The target is an anti-sigma factor antagonist from Gammaproteobacteria.

Target sequence: MSAKNGSGNRWWCSRGTGVGRDKMELTKRVLDNTVVVDIAGSLDTQTAGSAIDALQVHLDTSPDHLLINLSGLDFVSSSGLRVILRAAKRVRAYGGKMKVCGAQGMVKEVLEISGFDRLLELHDEEAQALAAF

Starting nanobody, numbered sequentially along the chain: EVQLVESGGGLVQAGGSLRLSCAASGFIDDDNLDYWYRQAPGKEREWVAAIVPDEFIDYADSVKGRFTISRDNSKNTVYLQMNSLKPEDTAVYYCNVVELGDSGGPPNYWGQGTQVTVSS

Predicted starting complex, target first:
Amino acid sequence: MSAKNGSGNRWWCSRGTGVGRDKMELTKRVLDNTVVVDIAGSLDTQTAGSAIDALQVHLDTSPDHLLINLSGLDFVSSSGLRVILRAAKRVRAYGGKMKVCGAQGMVKEVLEISGFDRLLELHDEEAQALAAF
Amino acid sequence: EVQLVESGGGLVQAGGSLRLSCAASGFIDDDNLDYWYRQAPGKEREWVAAIVPDEFIDYADSVKGRFTISRDNSKNTVYLQMNSLKPEDTAVYYCNVVELGDSGGPPNYWGQGTQVTVSS
Repeated sequence: MSAKNGSGNRWWCSRGTGVGRDKMELTKRVLDNTVVVDIAGSLDTQTAGSAIDALQVHLDTSPDHLLINLSGLDFVSSSGLRVILRAAKRVRAYGGKMKVCGAQGMVKEVLEISGFDRLLELHDEEAQALAAF
Repeated sequence: EVQLVESGGGLVQAGGSLRLSCAASGFIDDDNLDYWYRQAPGKEREWVAAIVPDEFIDYADSVKGRFTISRDNSKNTVYLQMNSLKPEDTAVYYCNVVELGDSGGPPNYWGQGTQVTVSS
């Protein structure tokens, strides 16, 4: 888990003044019947644990529709891909539907090379994903 | 270093069956993605099937109902059972393993392929 920087602030270590660890931000929005989770920054070995913990909170309410928006994500590693798969597995287990949108640049390439475009429903834009529910 | 070796290809009459195997040498984490792809002469490589830990199994529409993907973790081997083969299934079949681990990107392994030829 990424440490909170100098001073025990809990959530965000966005100031990289030599104290911060890897950066990741996960926020929730609710649109109609869909929970939208925005993941921004880097989703890697050092942030994967925090991402899992944060996602768990939203998945515990068993939303019928979950959309993960990656438009703010700059980097994803193997550990980050595992986070996305765990969410998909959890949503499937309670009978919900999960979609992913907004992946760009290297993140989009990693998802495609890893075959995630075959395993998950990926959309270029959030609006497209919302309409497809 | 991990190497993937496909086997089980060959020549078969239409309507027949083949079972392909993809054996991994070396260690692969149990938490990995297994795919089969194929490439017919003059065509682009196309996805055929996927198996993902615990429950994701999916197939291309063109093979659904005829092909079955499975994994034997004790042998570190992925299988593709191909039934009711058609001449259109003629291709080199490749296995692909994506290892979900603690690296800067997913390790992506490909086999060298095994030829499947279905005669009419």

Every structure and every effect on binding described here was predicted by computation, and none was measured.

The first design changed D to E at position 102, in the binder's CDR3, and ranked about level with the start. D102 had no stable partner, whereas the longer glutamate hydrogen bonded to the target's T45. The pose moved and brought the binder's D31 and D58 into new contacts, but these gave no clear advantage, and the starting nanobody remained the current lead.

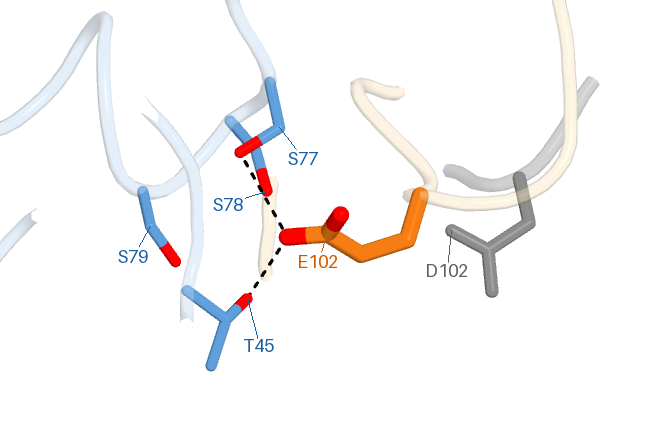
D to E at position 102 near target T45, S77, S78 and S79, with the old binder laid onto the new pose; in the close-ups, old side chains are gray, new ones orange and target residues blue. The close-ups each come from a single predicted structure, whose polar contacts are dashed; the description keeps to bonds found in a majority of the models.

Changing P to F at position 53, in CDR2, gave a design that ranked higher and became the current lead. The proline had made no lasting contact. The phenyl ring lay against the target's L81, R82 and L85, where the leucines and the aliphatic stem of the arginine offer a nonpolar surface. Covering that helical patch probably helped, although the pose also shifted and the binder's D30 gained a salt bridge to target R82.

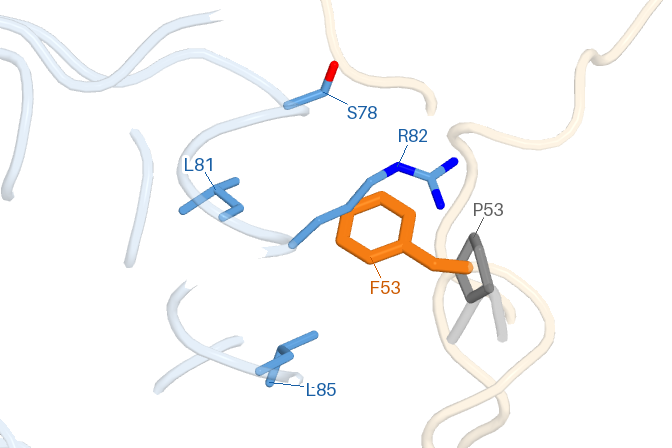
P to F at position 53 beside target S78, L81, R82 and L85, with the old binder laid onto the new pose.

The next design combined F to G at position 53, E to T at position 55, F to E at position 56 and D to P at position 102. It ranked lower. Glycine gave up the ring's packing, and threonine lost the salt bridges from E55 to the target's R82 and R86. E56 paired with target K89 but lacked the contacts F56 had made with R92 and L119. Position 102 had no stable partner either way. With the pose moving too, no single mutation could be blamed, and none was kept.

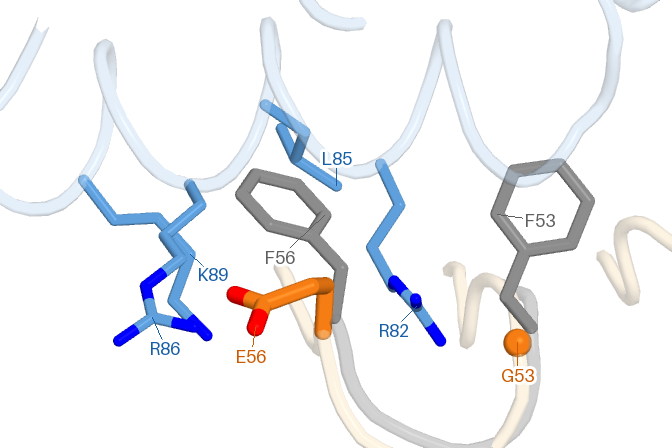
F to E at position 56 and F to G at position 53 near target R82, L85, R86 and K89, with the old binder laid onto the new pose.

Another design brought together E to D at position 55, G to F at position 101, D to E at position 102 and P to Y at position 106. It ranked higher, and all four mutations passed into the current lead. D55 formed a salt bridge with the target's K89 in place of those to R82 and R86. E102 hydrogen bonded to target T45, S77, S78 and S79, whose hydroxyls suit a carboxylate. Y106 reached target V110 as well as I113, which the proline had already touched, while position 101 still had no stable contact. The gain belonged to the set, since E102 alone had made little difference earlier.

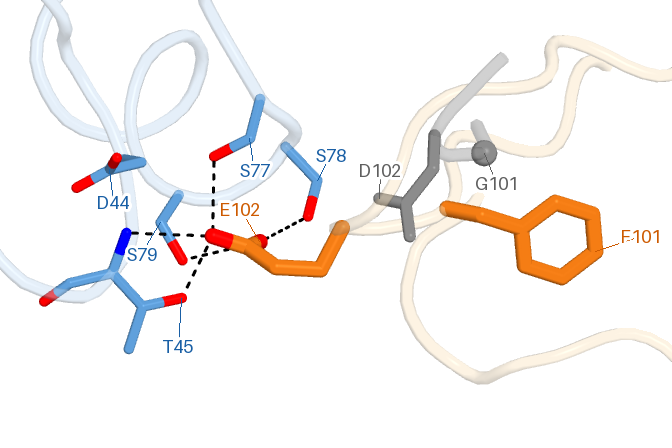
D to E at position 102 and G to F at position 101 with target D44, T45, S77, S78 and S79, the old binder laid onto the new pose.

With L to A at position 33, in CDR1, the design ranked far higher and took over as the current lead. Leucine had rested against the target's S114 and F116, whereas alanine only grazed S114. Elsewhere in the binder, V52 now met target F116, the framework residue W47 met L119, and the backbone of L100 hydrogen bonded to S78. A plausible reading is that the smaller side chain let its neighbours settle against the target.

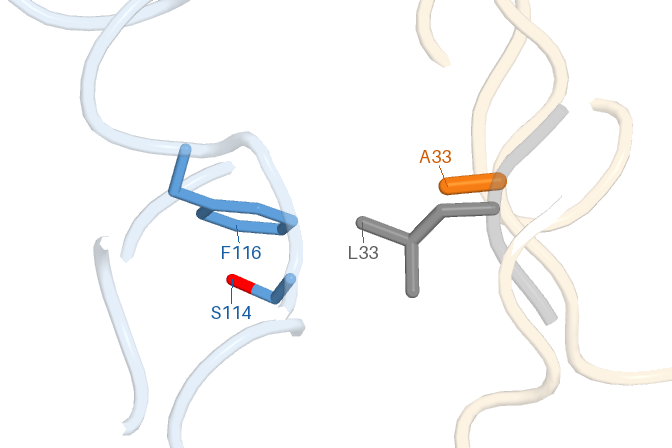
L to A at position 33 next to target S114 and F116.

Reverting Y to P at position 106 ranked lower, so the tyrosine stayed. In the current lead, its ring lay across the target's L81, V110, I113 and S114, and it hydrogen bonded to the backbone of S78. Proline retained only I113, and the binder's W47, L100 and E102 each lost an interaction. This largely nonpolar patch appeared to need a side chain with more reach.

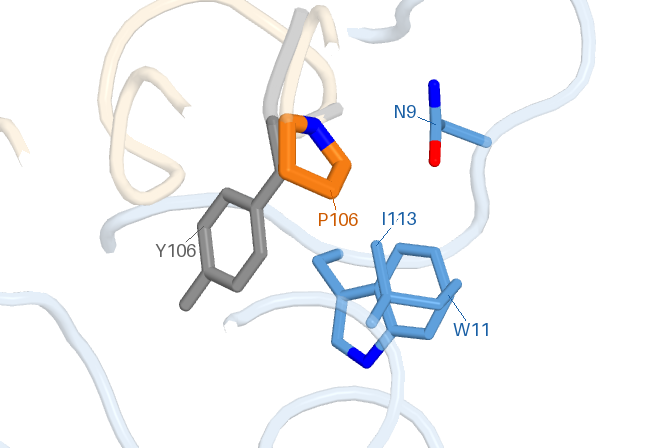
Y to P at position 106 with target N9, W11 and I113, the old binder laid onto the new pose.

A design carrying N to L at position 32, F to L at position 53, V to I at position 98 and Y to P at position 106 ranked far lower and was dropped. Position 32 had no stable contact before or after, and I98 leaned on the target's S114. L53 kept target L81 and R82 but lost S78 and L85, while P106 held no lasting contact. Removing the two rings was a likely cause, though this design could not separate the mutations.

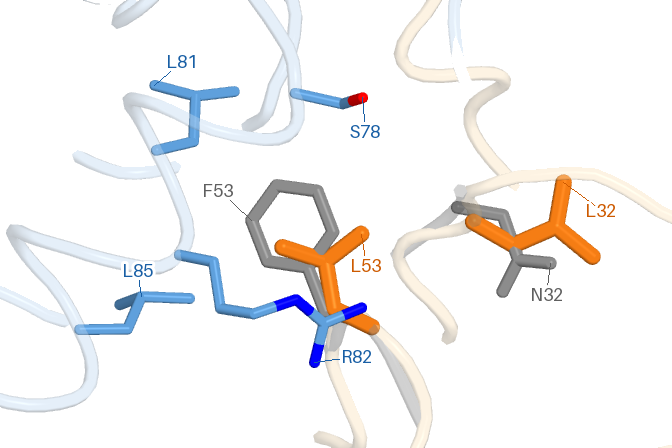
F to L at position 53 and N to L at position 32 with target S78, L81, R82 and L85, the old binder laid onto the new pose.

On its own, F to L at position 56 put the design far below the current lead. This CDR2 phenylalanine had spanned the target's L85, A88, K89, R92 and L119, while leucine reached only L85 and K89. Hydrophobicity alone was evidently insufficient. A broad ring probably suited this site because it could cover both the nonpolar residues and the stems of the basic ones, and F56 was retained.

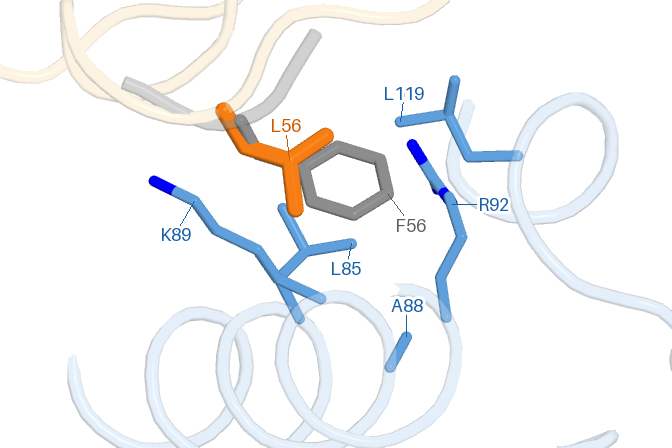
F to L at position 56 among target L85, A88, K89, R92 and L119.

Swapping D to N at position 31, in CDR1, left the ranking essentially unchanged. The salt bridge to the target's R82 became a hydrogen bond, suggesting that a neutral polar partner served about as well as a charged one. The current lead kept its aspartate.

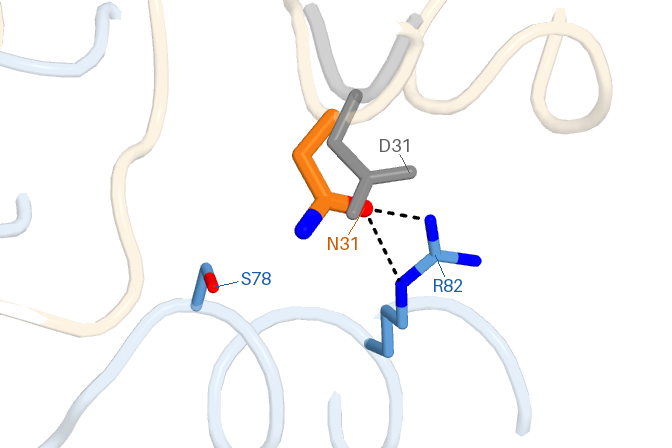
D to N at position 31 near target S78 and R82.

The following design made the mutations F to Y at position 53, I to Q at position 57, V to Y at position 98 and E to Y at position 102. It ranked far lower, and none was adopted. Y53 kept much of the ring's packing and added hydrogen bonds to the target's S78. Q57 preserved a backbone hydrogen bond to target R92, and Y98 pressed against I113 and S114. Y102, however, lost the glutamate's entire polar network, and the binder's D55 lost its salt bridge. Those losses may have mattered, but so might crowding by the larger side chains.

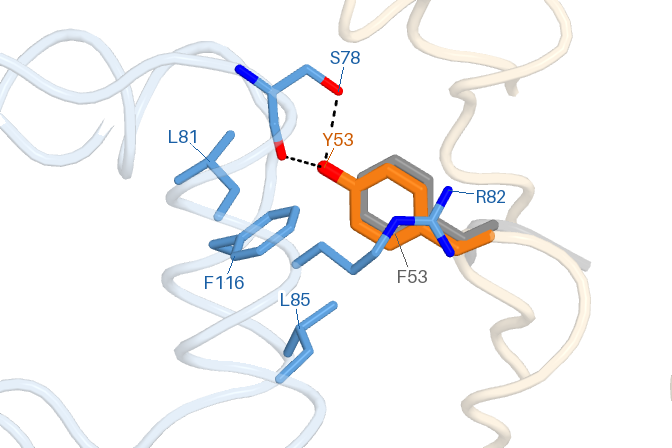
F to Y at position 53 with target S78, L81, R82, L85 and F116.

Mutating A to W at position 33 ranked far lower, and alanine was kept. Tryptophan touched the target's L81, L85, S114, F116 and L119, much more than alanine had. Yet the binder's Y35 and W47 lost target L119, and V52 lost F116. Since alanine outranked both leucine and tryptophan, bulk here seemed to obstruct the surrounding interface, however well the side chain itself was packed.

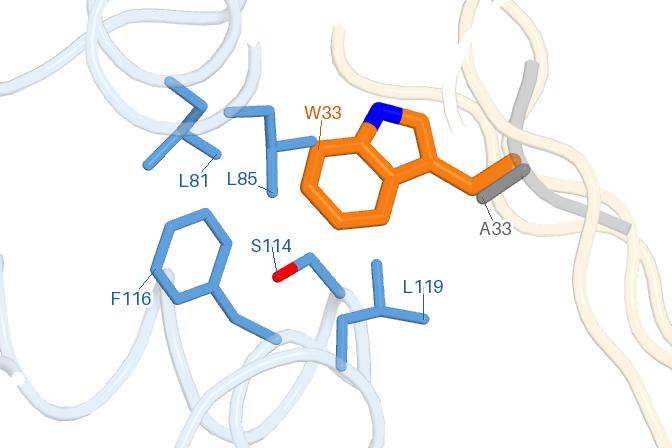
A to W at position 33 among target L81, L85, S114, F116 and L119.

The design with Y to F at position 106 ranked about the same as the current lead, which kept tyrosine. Phenylalanine covered the same target residues, L81, V110, I113 and S114, without the hydrogen bond to S78. Taken with the proline result, this suggested that the ring mattered and the hydroxyl was dispensable.

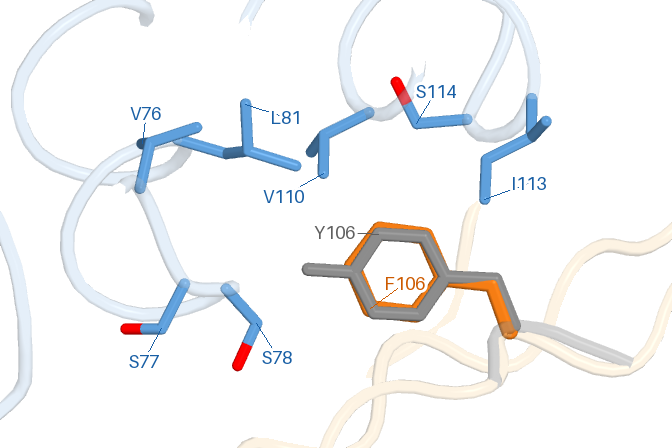
Y to F at position 106 with target V76, S77, S78, L81, V110, I113 and S114.

N to H at position 108, in CDR3, made no appreciable difference to the ranking and was not carried forward. Asparagine had only brushed the target's I113, and histidine hydrogen bonded to that residue's backbone. The added bond brought no evident benefit.

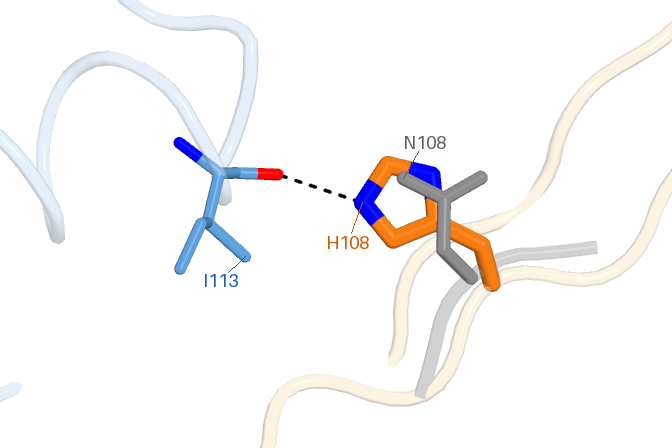
N to H at position 108 beside target I113.

Next came A to F at position 50, F to W at position 53, D to Q at position 58 and L to S at position 100. This design ranked far lower and was set aside. In the current lead, A50 had sat close to the target's L119, F53 had covered the patch around L81, D58 had paired with R92, and L100 had contacted S78 and S114. The new complex could not be modelled reliably, so its contacts could not explain the drop.

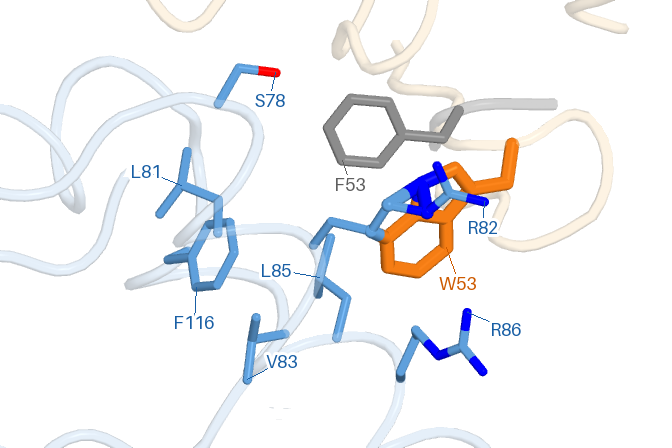
F to W at position 53 with target S78, L81, R82, V83, L85, R86 and F116.

Tested alone, F to L at position 53 ranked far lower, leaving phenylalanine in place. Leucine held on to the target's R82, through packing and a backbone hydrogen bond, but no longer lay against S78, L81 or L85. As with proline at the start, a smaller nonpolar residue apparently could not cover the surface that the phenyl ring did.

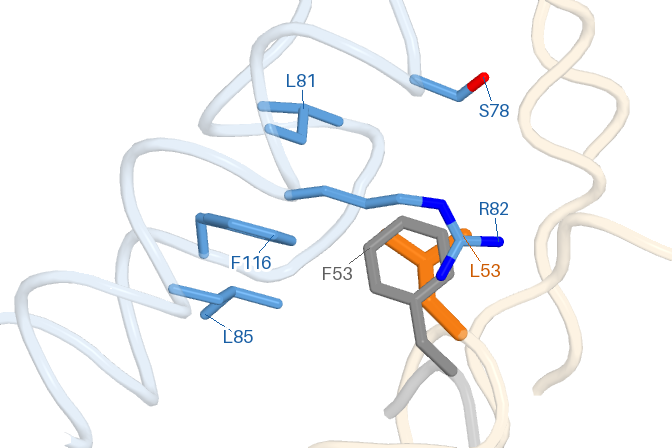
F to L at position 53 with target S78, L81, R82, L85 and F116.

The best design overall was the one that introduced alanine at position 33. It carried L to A at position 33, P to F at position 53, E to D at position 55, G to F at position 101, D to E at position 102 and P to Y at position 106. It ranked far higher than the start, with a confidently predicted interface.

Final sequence: EVQLVESGGGLVQAGGSLRLSCAASGFIDDDNADYWYRQAPGKEREWVAAIVFDDFIDYADSVKGRFTISRDNSKNTVYLQMNSLKPEDTAVYYCNVVELFESGGYPNYWGQGTQVTVSS

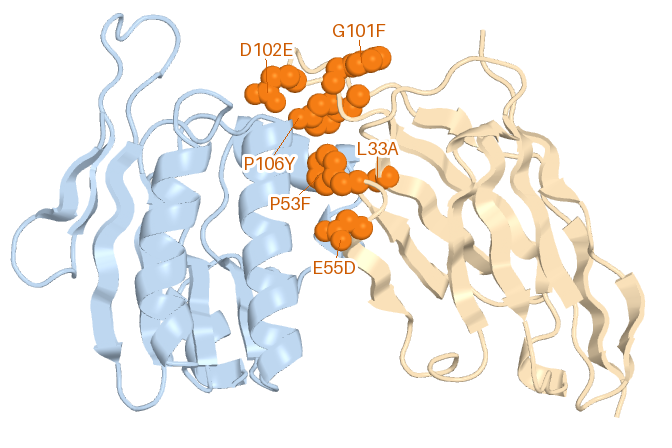
The whole final complex, with the target pale blue, the binder pale orange and side chains that differ from the start shown as orange spheres.

For this target, the predictions favored aromatic rings against its helices: phenylalanine at binder position 53 over L81, R82 and L85, phenylalanine at position 56 over L85, A88, K89, R92 and L119, and tyrosine or phenylalanine at position 106 over L81, V110, I113 and S114. They also favored a small residue at position 33, which seemed to leave room for the binder's Y35, W47 and V52 to meet target F116 and L119.

Polar contacts completed the modelled interface, with binder D55 and D58 facing target K89 and R92, and E102 bonding to T45 and S77 through S79, although their individual value was not established. Position 31 accepted either aspartate or asparagine opposite target R82. The predictions argued against leucine at positions 53 and 56, proline at position 106 and bulk at position 33, and against assuming that an extra contact makes a better design.